Minibinder design against the molybdopterin synthase sulfur carrier subunit from Terriglobales

Target sequence: MRVNVLYFGTLKDLFALPHEPLDVPDGATVETTLSLLRARTSKQSEVWRALAVAVNREYAGPATVLHEGDEVALLPPVSGGTQGRCER

Starting binder sequence: QEETIEEEAEEAFRIFTRVAIREAYLKHPGDPEEFYREAKRKAYSWARLELRYDYRKLGVPPEEIEERIEEFLERVDERFKESFREFIKENQ

Backbone model:
């Protein structure tokens, strides 16, 4: 099945695209989809632990099942607080 | 070109808002003031990150980037409040 992946913020640099179609197995979850995307990049492995995901513009947990034509938005980790001297 | 960045950021902000509100609600279900502040902080952080990335790629000077971000956030503040009110109505 095919889903549409949207990249926001620094994720656009990591994938060099603002969005792309992605073929995933039928019955794939958000977690499965993130694993496939993570395997396609050798950069920034820490980002994958702190992503927020939206499916069809709604918050989605890792166990959320995807369907044909779903929009999967990846939101990069953001630090709150003034101690956040980290680049993210 | 700059108008396209801001238009796309407004669409993205709708996603940021919905995700941030739901995420904060799950953390603080009985404390509306706390989850409002948390949701706003997070949605605005995502918007800042998105605009900094896009303006930097366009070559906008850093001091101008921050000014444009603050103008954007001022413009969308009422939209965030409306989305929050809508969420409260749906989840009463």
């Amino acid at each position: 099945m095919r889903v549409n992946v949207l990249y926001f913020g620094t994720l656009k640099d990591l994938f060099a695209l603002p969005h792309e179609p992605l073929d995933v197995p039928d019955g794939a979850t958000v977690e499965t989809t993130l694993s496939l995307l993570r395997a396609r990049t050798s950069k920034q492995s820490e980002v994958w632990r702190a992503l927020a995901v939206a499916v069809n513009r709604e918050y989605a947990g890792p166990a959320t099942v995807l369907h044909e034509g779903d929009e999967v938005a990846l939101l990069p980790p953001v630090s709150g607080g003034t101690q956040g001297r980290c680049e993210r | 070109q700059e108008e396209t960045i801001e238009e796309e950021a407004e669409e993205a902000f709708r996603i940021f808002t919905r995700v941030a509100i739901r995420e904060a609600y799950l953390k603080h279900p009985g404390d509306p003031e706390e989850f409002y502040r948390e949701a706003k902080r997070k949605a605005y952080s995502w918007a800042r990150l998105e605009l900094r990335y896009d303006y930097r790629k366009l070559g906008v000077p850093p001091e101008e980037i921050e000014e444009r971000i603050e103008e954007f956030l001022e413009r969308v503040d009422e939209r965030f409040k409306e989305s929050f009110r809508e969420f409260i109505k749906e989840n009463q």

All structures were predicted, and every effect came from comparing computed ratings of the interface, not from measurement.

The first round mutated the binder from F to A at position 16, E to D at 23 and L to M at 49. The predicted effect was strongly negative, so the starting design remained the parent. In helix 1, F16 had rested against target F8 and L75, while alanine only grazed L75, and D23 fell short of target Y59. In helix 2, M49 traded target G9 and P76 for V78. Lost hydrophobic contact was a likely cost.

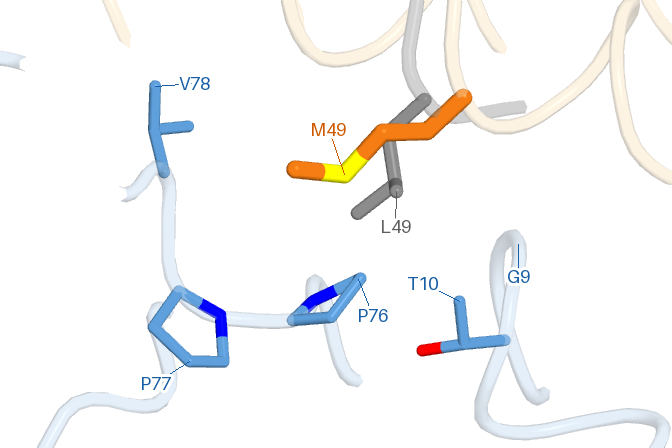
L to M at position 49 near target G9, P76 and V78, with the old side chain gray, the new one orange and the target's residues blue. In every panel, a dashed line is a polar contact in that particular model; some don't hold up in repeat predictions, and the text doesn't count them.

R to Q at position 18 came with E to R at 50. The variant was far inferior by the score and was dropped. R18 had formed a salt bridge with target E58, while E50 had paired with target K12 and hydrogen-bonded to the G9 backbone. The variant could not be placed reliably, but arginine beside K12 would plausibly turn attraction into repulsion.

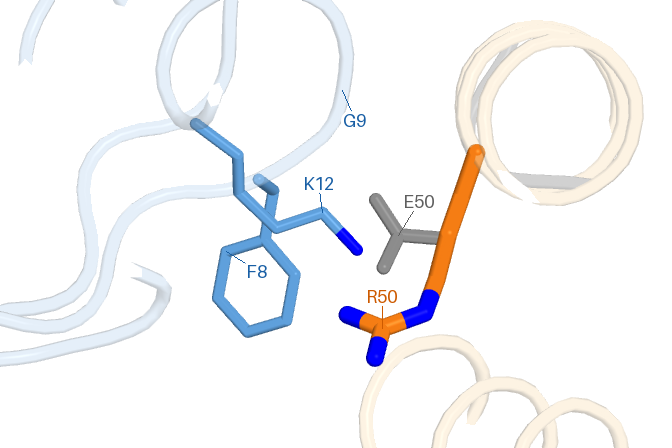
E to R at position 50, laid onto the parent's pose, with target F8, G9 and K12.

A to G at position 12 and R to Y at 22, both in helix 1, had a neutral predicted effect, and the parent stayed. Glycine gave up most of the contact with target F8, while tyrosine lay against target Y59 as arginine had. Binder I15 gained target L75 and binder L26 lost Y59, so small changes may have cancelled.

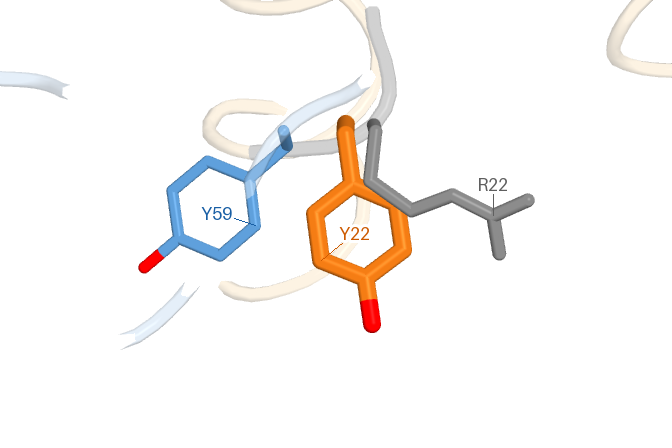
R to Y at position 22 beside target Y59.

The next round tried E to K at position 11 and Y to F at 53. The score was essentially level, leaving the parent in place. K11 lost the salt bridge to target R57, and F53 still leaned on target K12 and D13. Neither that bridge nor the tyrosine hydroxyl appeared essential.

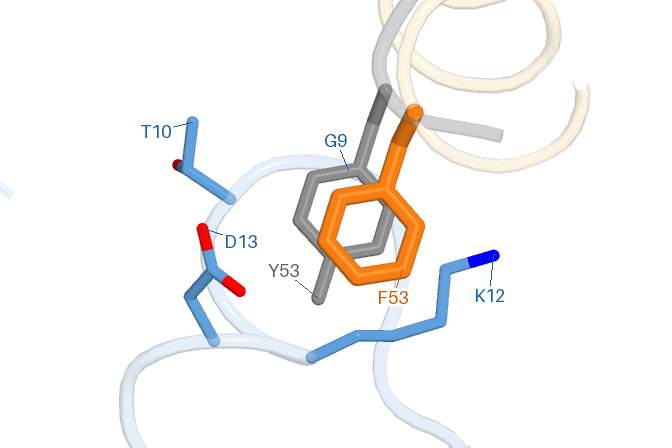
Y to F at position 53 with target G9, T10, K12 and D13.

I to L at position 15, with F to P at 16, proved far inferior by the score and was discarded. The old residues had met target R57, F8 and L75, but no dependable pose emerged for the variant. Proline lacks the backbone NH that a helix needs and may have distorted helix 1, although the leucine could also have contributed.

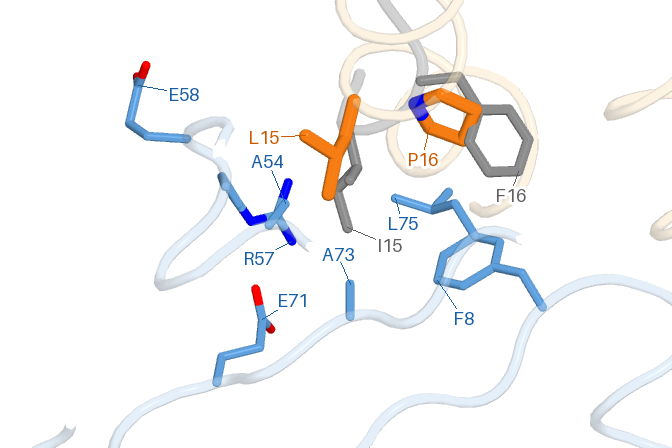
I to L at position 15 and F to P at 16, with target F8, A54, R57 and L75.

For R to N at position 18 and E to L at 23, the predicted effect was positive, and the variant became the parent. N18 exchanged the salt bridge with target E58 for a hydrogen bond to the target R57 backbone. L23 kept the contact with target Y59, whose ring probably suited a nonpolar neighbor better than a carboxylate. Neither mutation was tested alone.

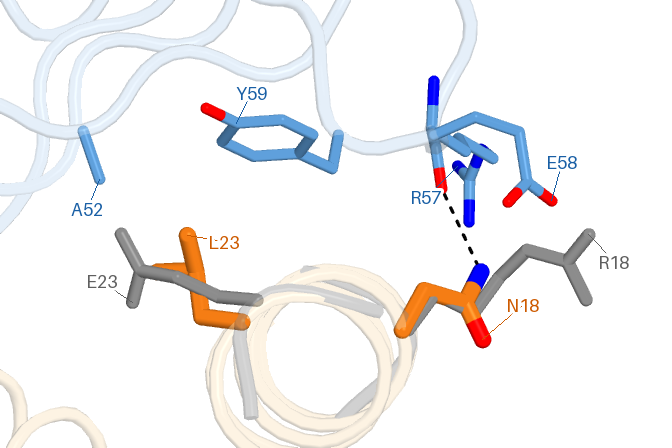
R to N at position 18 and E to L at 23, with target R57, E58 and Y59.

R to Q at position 14, N to Y at 18 and W to M at 46 together had a strongly negative predicted effect and were not kept. Q14 lost a marginal contact with target R57, and Y18 lay against R57 without the backbone hydrogen bond. In helix 2, W46 had spanned target A52, L75, P76 and V78 and hydrogen-bonded to the P76 backbone, whereas M46 reached only V78. Binder I15 and V19 also lost contacts, suggesting a looser fit across both helices.

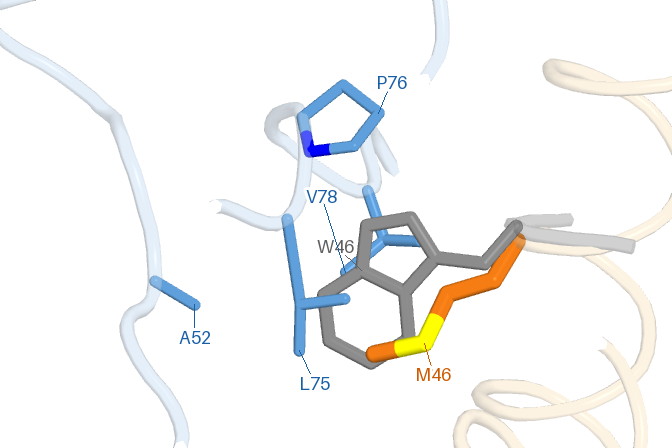
W to M at position 46 with target A52, L75, P76 and V78.

A variant with I to V at position 15, L to M at 23 and L to V at 49 was inferior by the score, so the parent stood. V15 kept target R57 but no longer reached F8 or A73, and V49 lost target P76. M23 added target A52 to its Y59 contact, which apparently did not make up for the shorter valines.

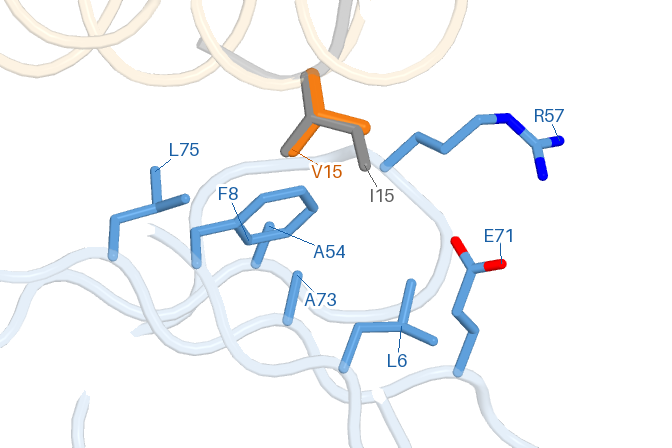
I to V at position 15 with target F8, R57 and A73.

S to G at position 45 and S to K at 83 made no appreciable difference to the score and were not adopted. G45 in helix 2 only brushed target V78, which serine had rested against, so that contact seemed dispensable. Position 83, in helix 3, made no lasting contact in either form.

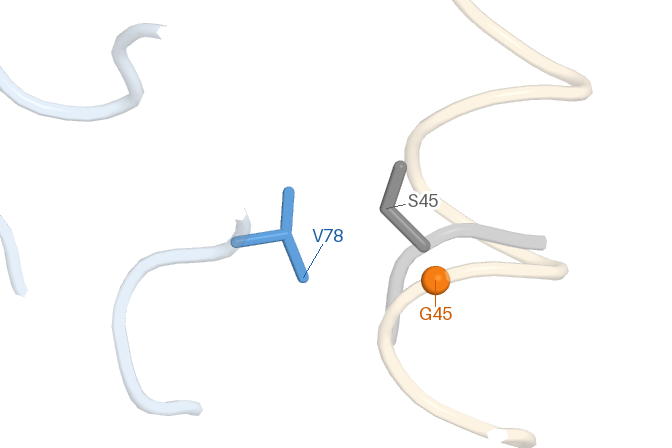
S to G at position 45 beside target V78.

The following round combined K to A at position 27, S to G at 45 and W to F at 46. It was superior by the score and became the parent. F46 kept target L75 and V78 but gave up A52 and P76, including the hydrogen bond. Position 27 in helix 1 stayed off the interface, and G45 again barely reached V78. The contacts did not explain the gain, though a smaller ring may have seated more easily.

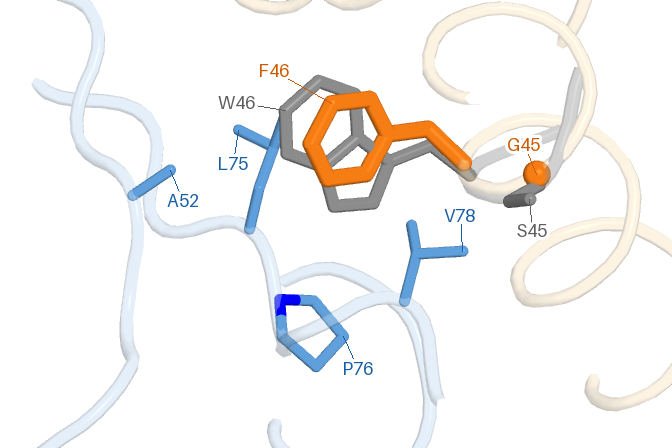
W to F at position 46 and S to G at 45, with target A52, L75, P76 and V78.

With I to L at position 15, F to W at 46 and E to Y at 50, the predicted effect was strongly negative, and the parent was retained. L15 swapped target A73 for F8 and A54, and W46 regained the hydrogen bond to target P76. Y50 touched target F8 but lost both the K12 salt bridge and the G9 backbone hydrogen bond, a plausible cost that could not be separated from the other mutations.

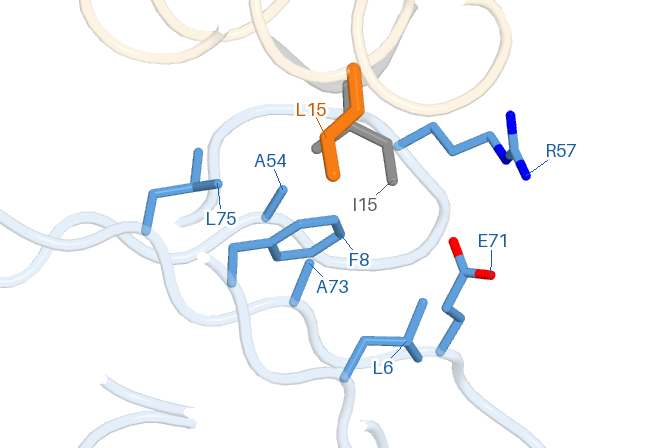
I to L at position 15 with target F8, A54, R57 and A73.

I to D at position 15 and K to Y at 57 gave a design far inferior by the score, which was set aside. The binder adopted a different pose. D15 left target R57 and A73 for K12 and P18, while binder position 57 in helix 2 lost its salt bridge with target D13 and moved to P77 and V78. A charge at the largely nonpolar site of I15 may have disfavored the original arrangement.

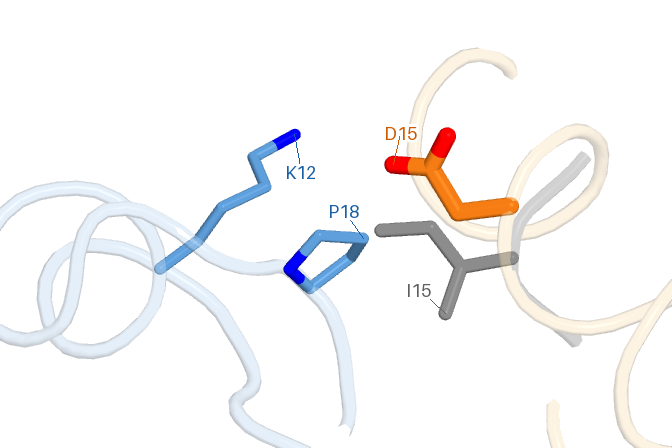
I to D at position 15, with the old binder laid onto the new pose, near target K12 and P18.

K to L at position 42 and F to Y at 46 had a positive predicted effect, making this the new parent. Lysine had hardly reached target V78, whereas leucine settled against it, a natural match of aliphatic side chains. Y46 kept the same partners as phenylalanine, target L75 and V78. The contacts thus pointed toward L42, without isolating it.

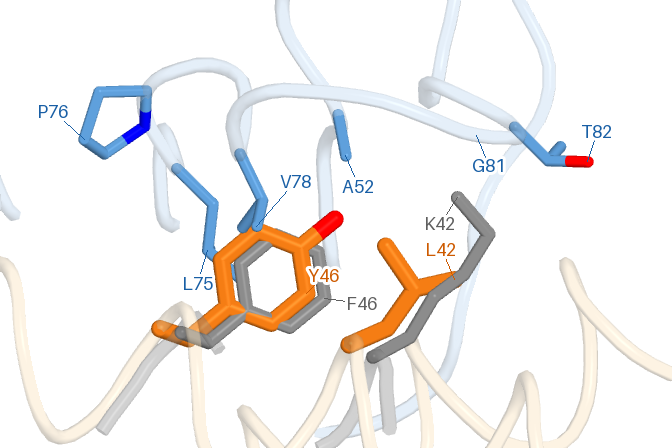
F to Y at position 46 and K to L at 42, with target L75, P76 and V78.

I to W at position 15 was paired with Y to L at 46. By the score the result was far inferior, and it was rejected. W15 spread beyond target R57 and A73 to L6, F8, A54, N56 and E71, and L46 added target P76. However, binder L49, E50 and Y53 lost contacts with target V78, F8 and T10, respectively. The bulky indole, the missing ring at 46, or both may have unseated helix 2.

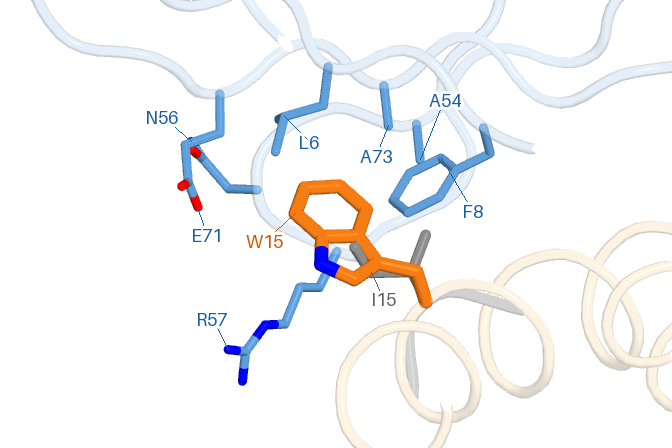
I to W at position 15 with target L6, F8, A54, R57 and A73.

The predicted effect of L to D at position 49 and D to N at 54 was negligible, so the parent was unchanged. D49 left target V78 and hydrogen-bonded to the side chain and backbone of target S79. N54 replaced the salt bridge to target K12 with a hydrogen bond. The new polar contacts seemed to roughly balance those lost.

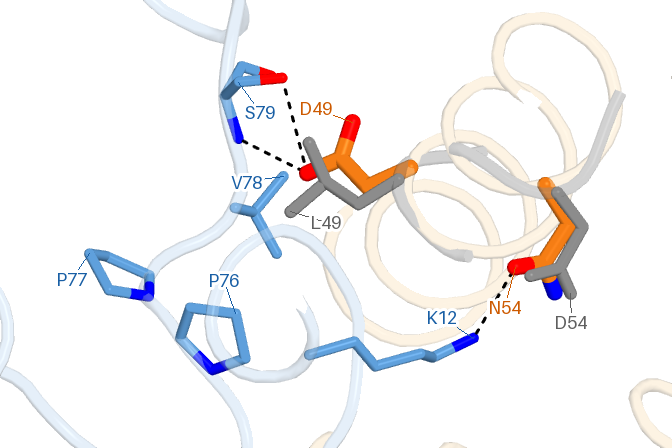
L to D at position 49 and D to N at 54, with target K12, V78 and S79.

E to R at position 10, alongside L to D at 49, scored on a par with the parent, which was kept. Position 10 in helix 1 had no persistent target partner before or after. D49 again exchanged target V78 for the S79 backbone, supporting the idea that this position could use either kind of contact.

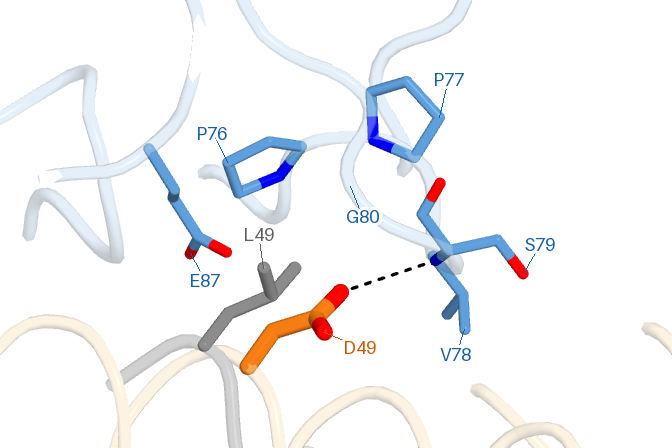
L to D at position 49 with target V78, S79 and G80.

A to K at position 27 and Y to W at 46 restored starting residues, had a negative predicted effect and were not carried forward. K27 stayed clear of the target. W46 recovered target A52 and P76, with the backbone hydrogen bond, while binder Y53 lost target T10. Tryptophan may have shifted helix 2 unfavorably, though an indirect effect of K27 remained possible.

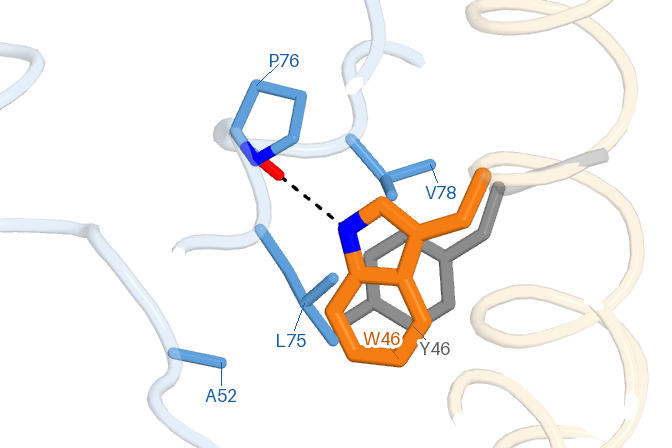
Y to W at position 46 with target A52, L75, P76 and V78.

L to M at position 26 and Y to F at 46 left the score about where it was, and the parent stayed. M26 in helix 1 firmed up a faint contact with target Y59, and F46 held target L75 and V78 as tyrosine had. The hydroxyl therefore seemed to matter little.

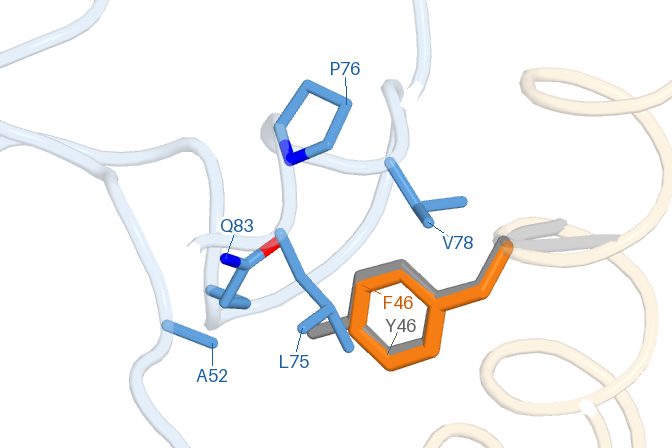
Y to F at position 46 with target A52, L75, P76 and V78.

The best design came from round 13. It was far superior to the start by the score, with a confidently predicted interface, and carried N18, L23, A27, L42, G45 and Y46.

Final binder sequence: QEETIEEEAEEAFRIFTNVAIRLAYLAHPGDPEEFYREAKRLAYGYARLELRYDYRKLGVPPEEIEERIEEFLERVDERFKESFREFIKENQ

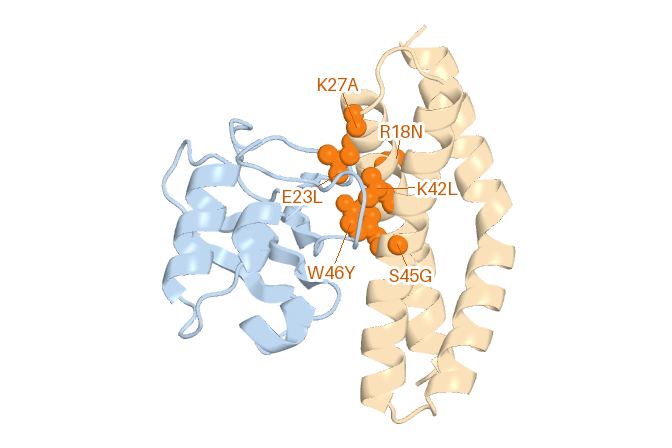
The final complex, with the target pale blue, the binder pale orange and side chains that differ from the start as orange spheres.

Overall, the predictions favored nonpolar cover for the target's strand surface and the loop around V78. In helix 1, binder I15 met target R57 and A73, F16 covered F8 and L75, and V19 met A54, Y59 and L75. Leucine at 23 suited target Y59, and asparagine at 18 bonded to the target R57 backbone. In helix 2, the preferred arrangement set leucine at 42 against target V78 and phenylalanine or tyrosine at 46 against L75 and V78. Binder E50 supplied an acid for target K12 and a hydrogen bond to G9, with an aromatic ring at 53 lying along K12 and D13.

The predictions argued against replacing binder I15, F16 or E50, putting proline in helix 1, or using tryptophan or a nonaromatic residue at 46, although these mutations always came with others. Positions 11, 45 and 54 appeared more tolerant, and 49 accepted leucine or aspartate. Touching more of the target did not by itself improve predicted binding.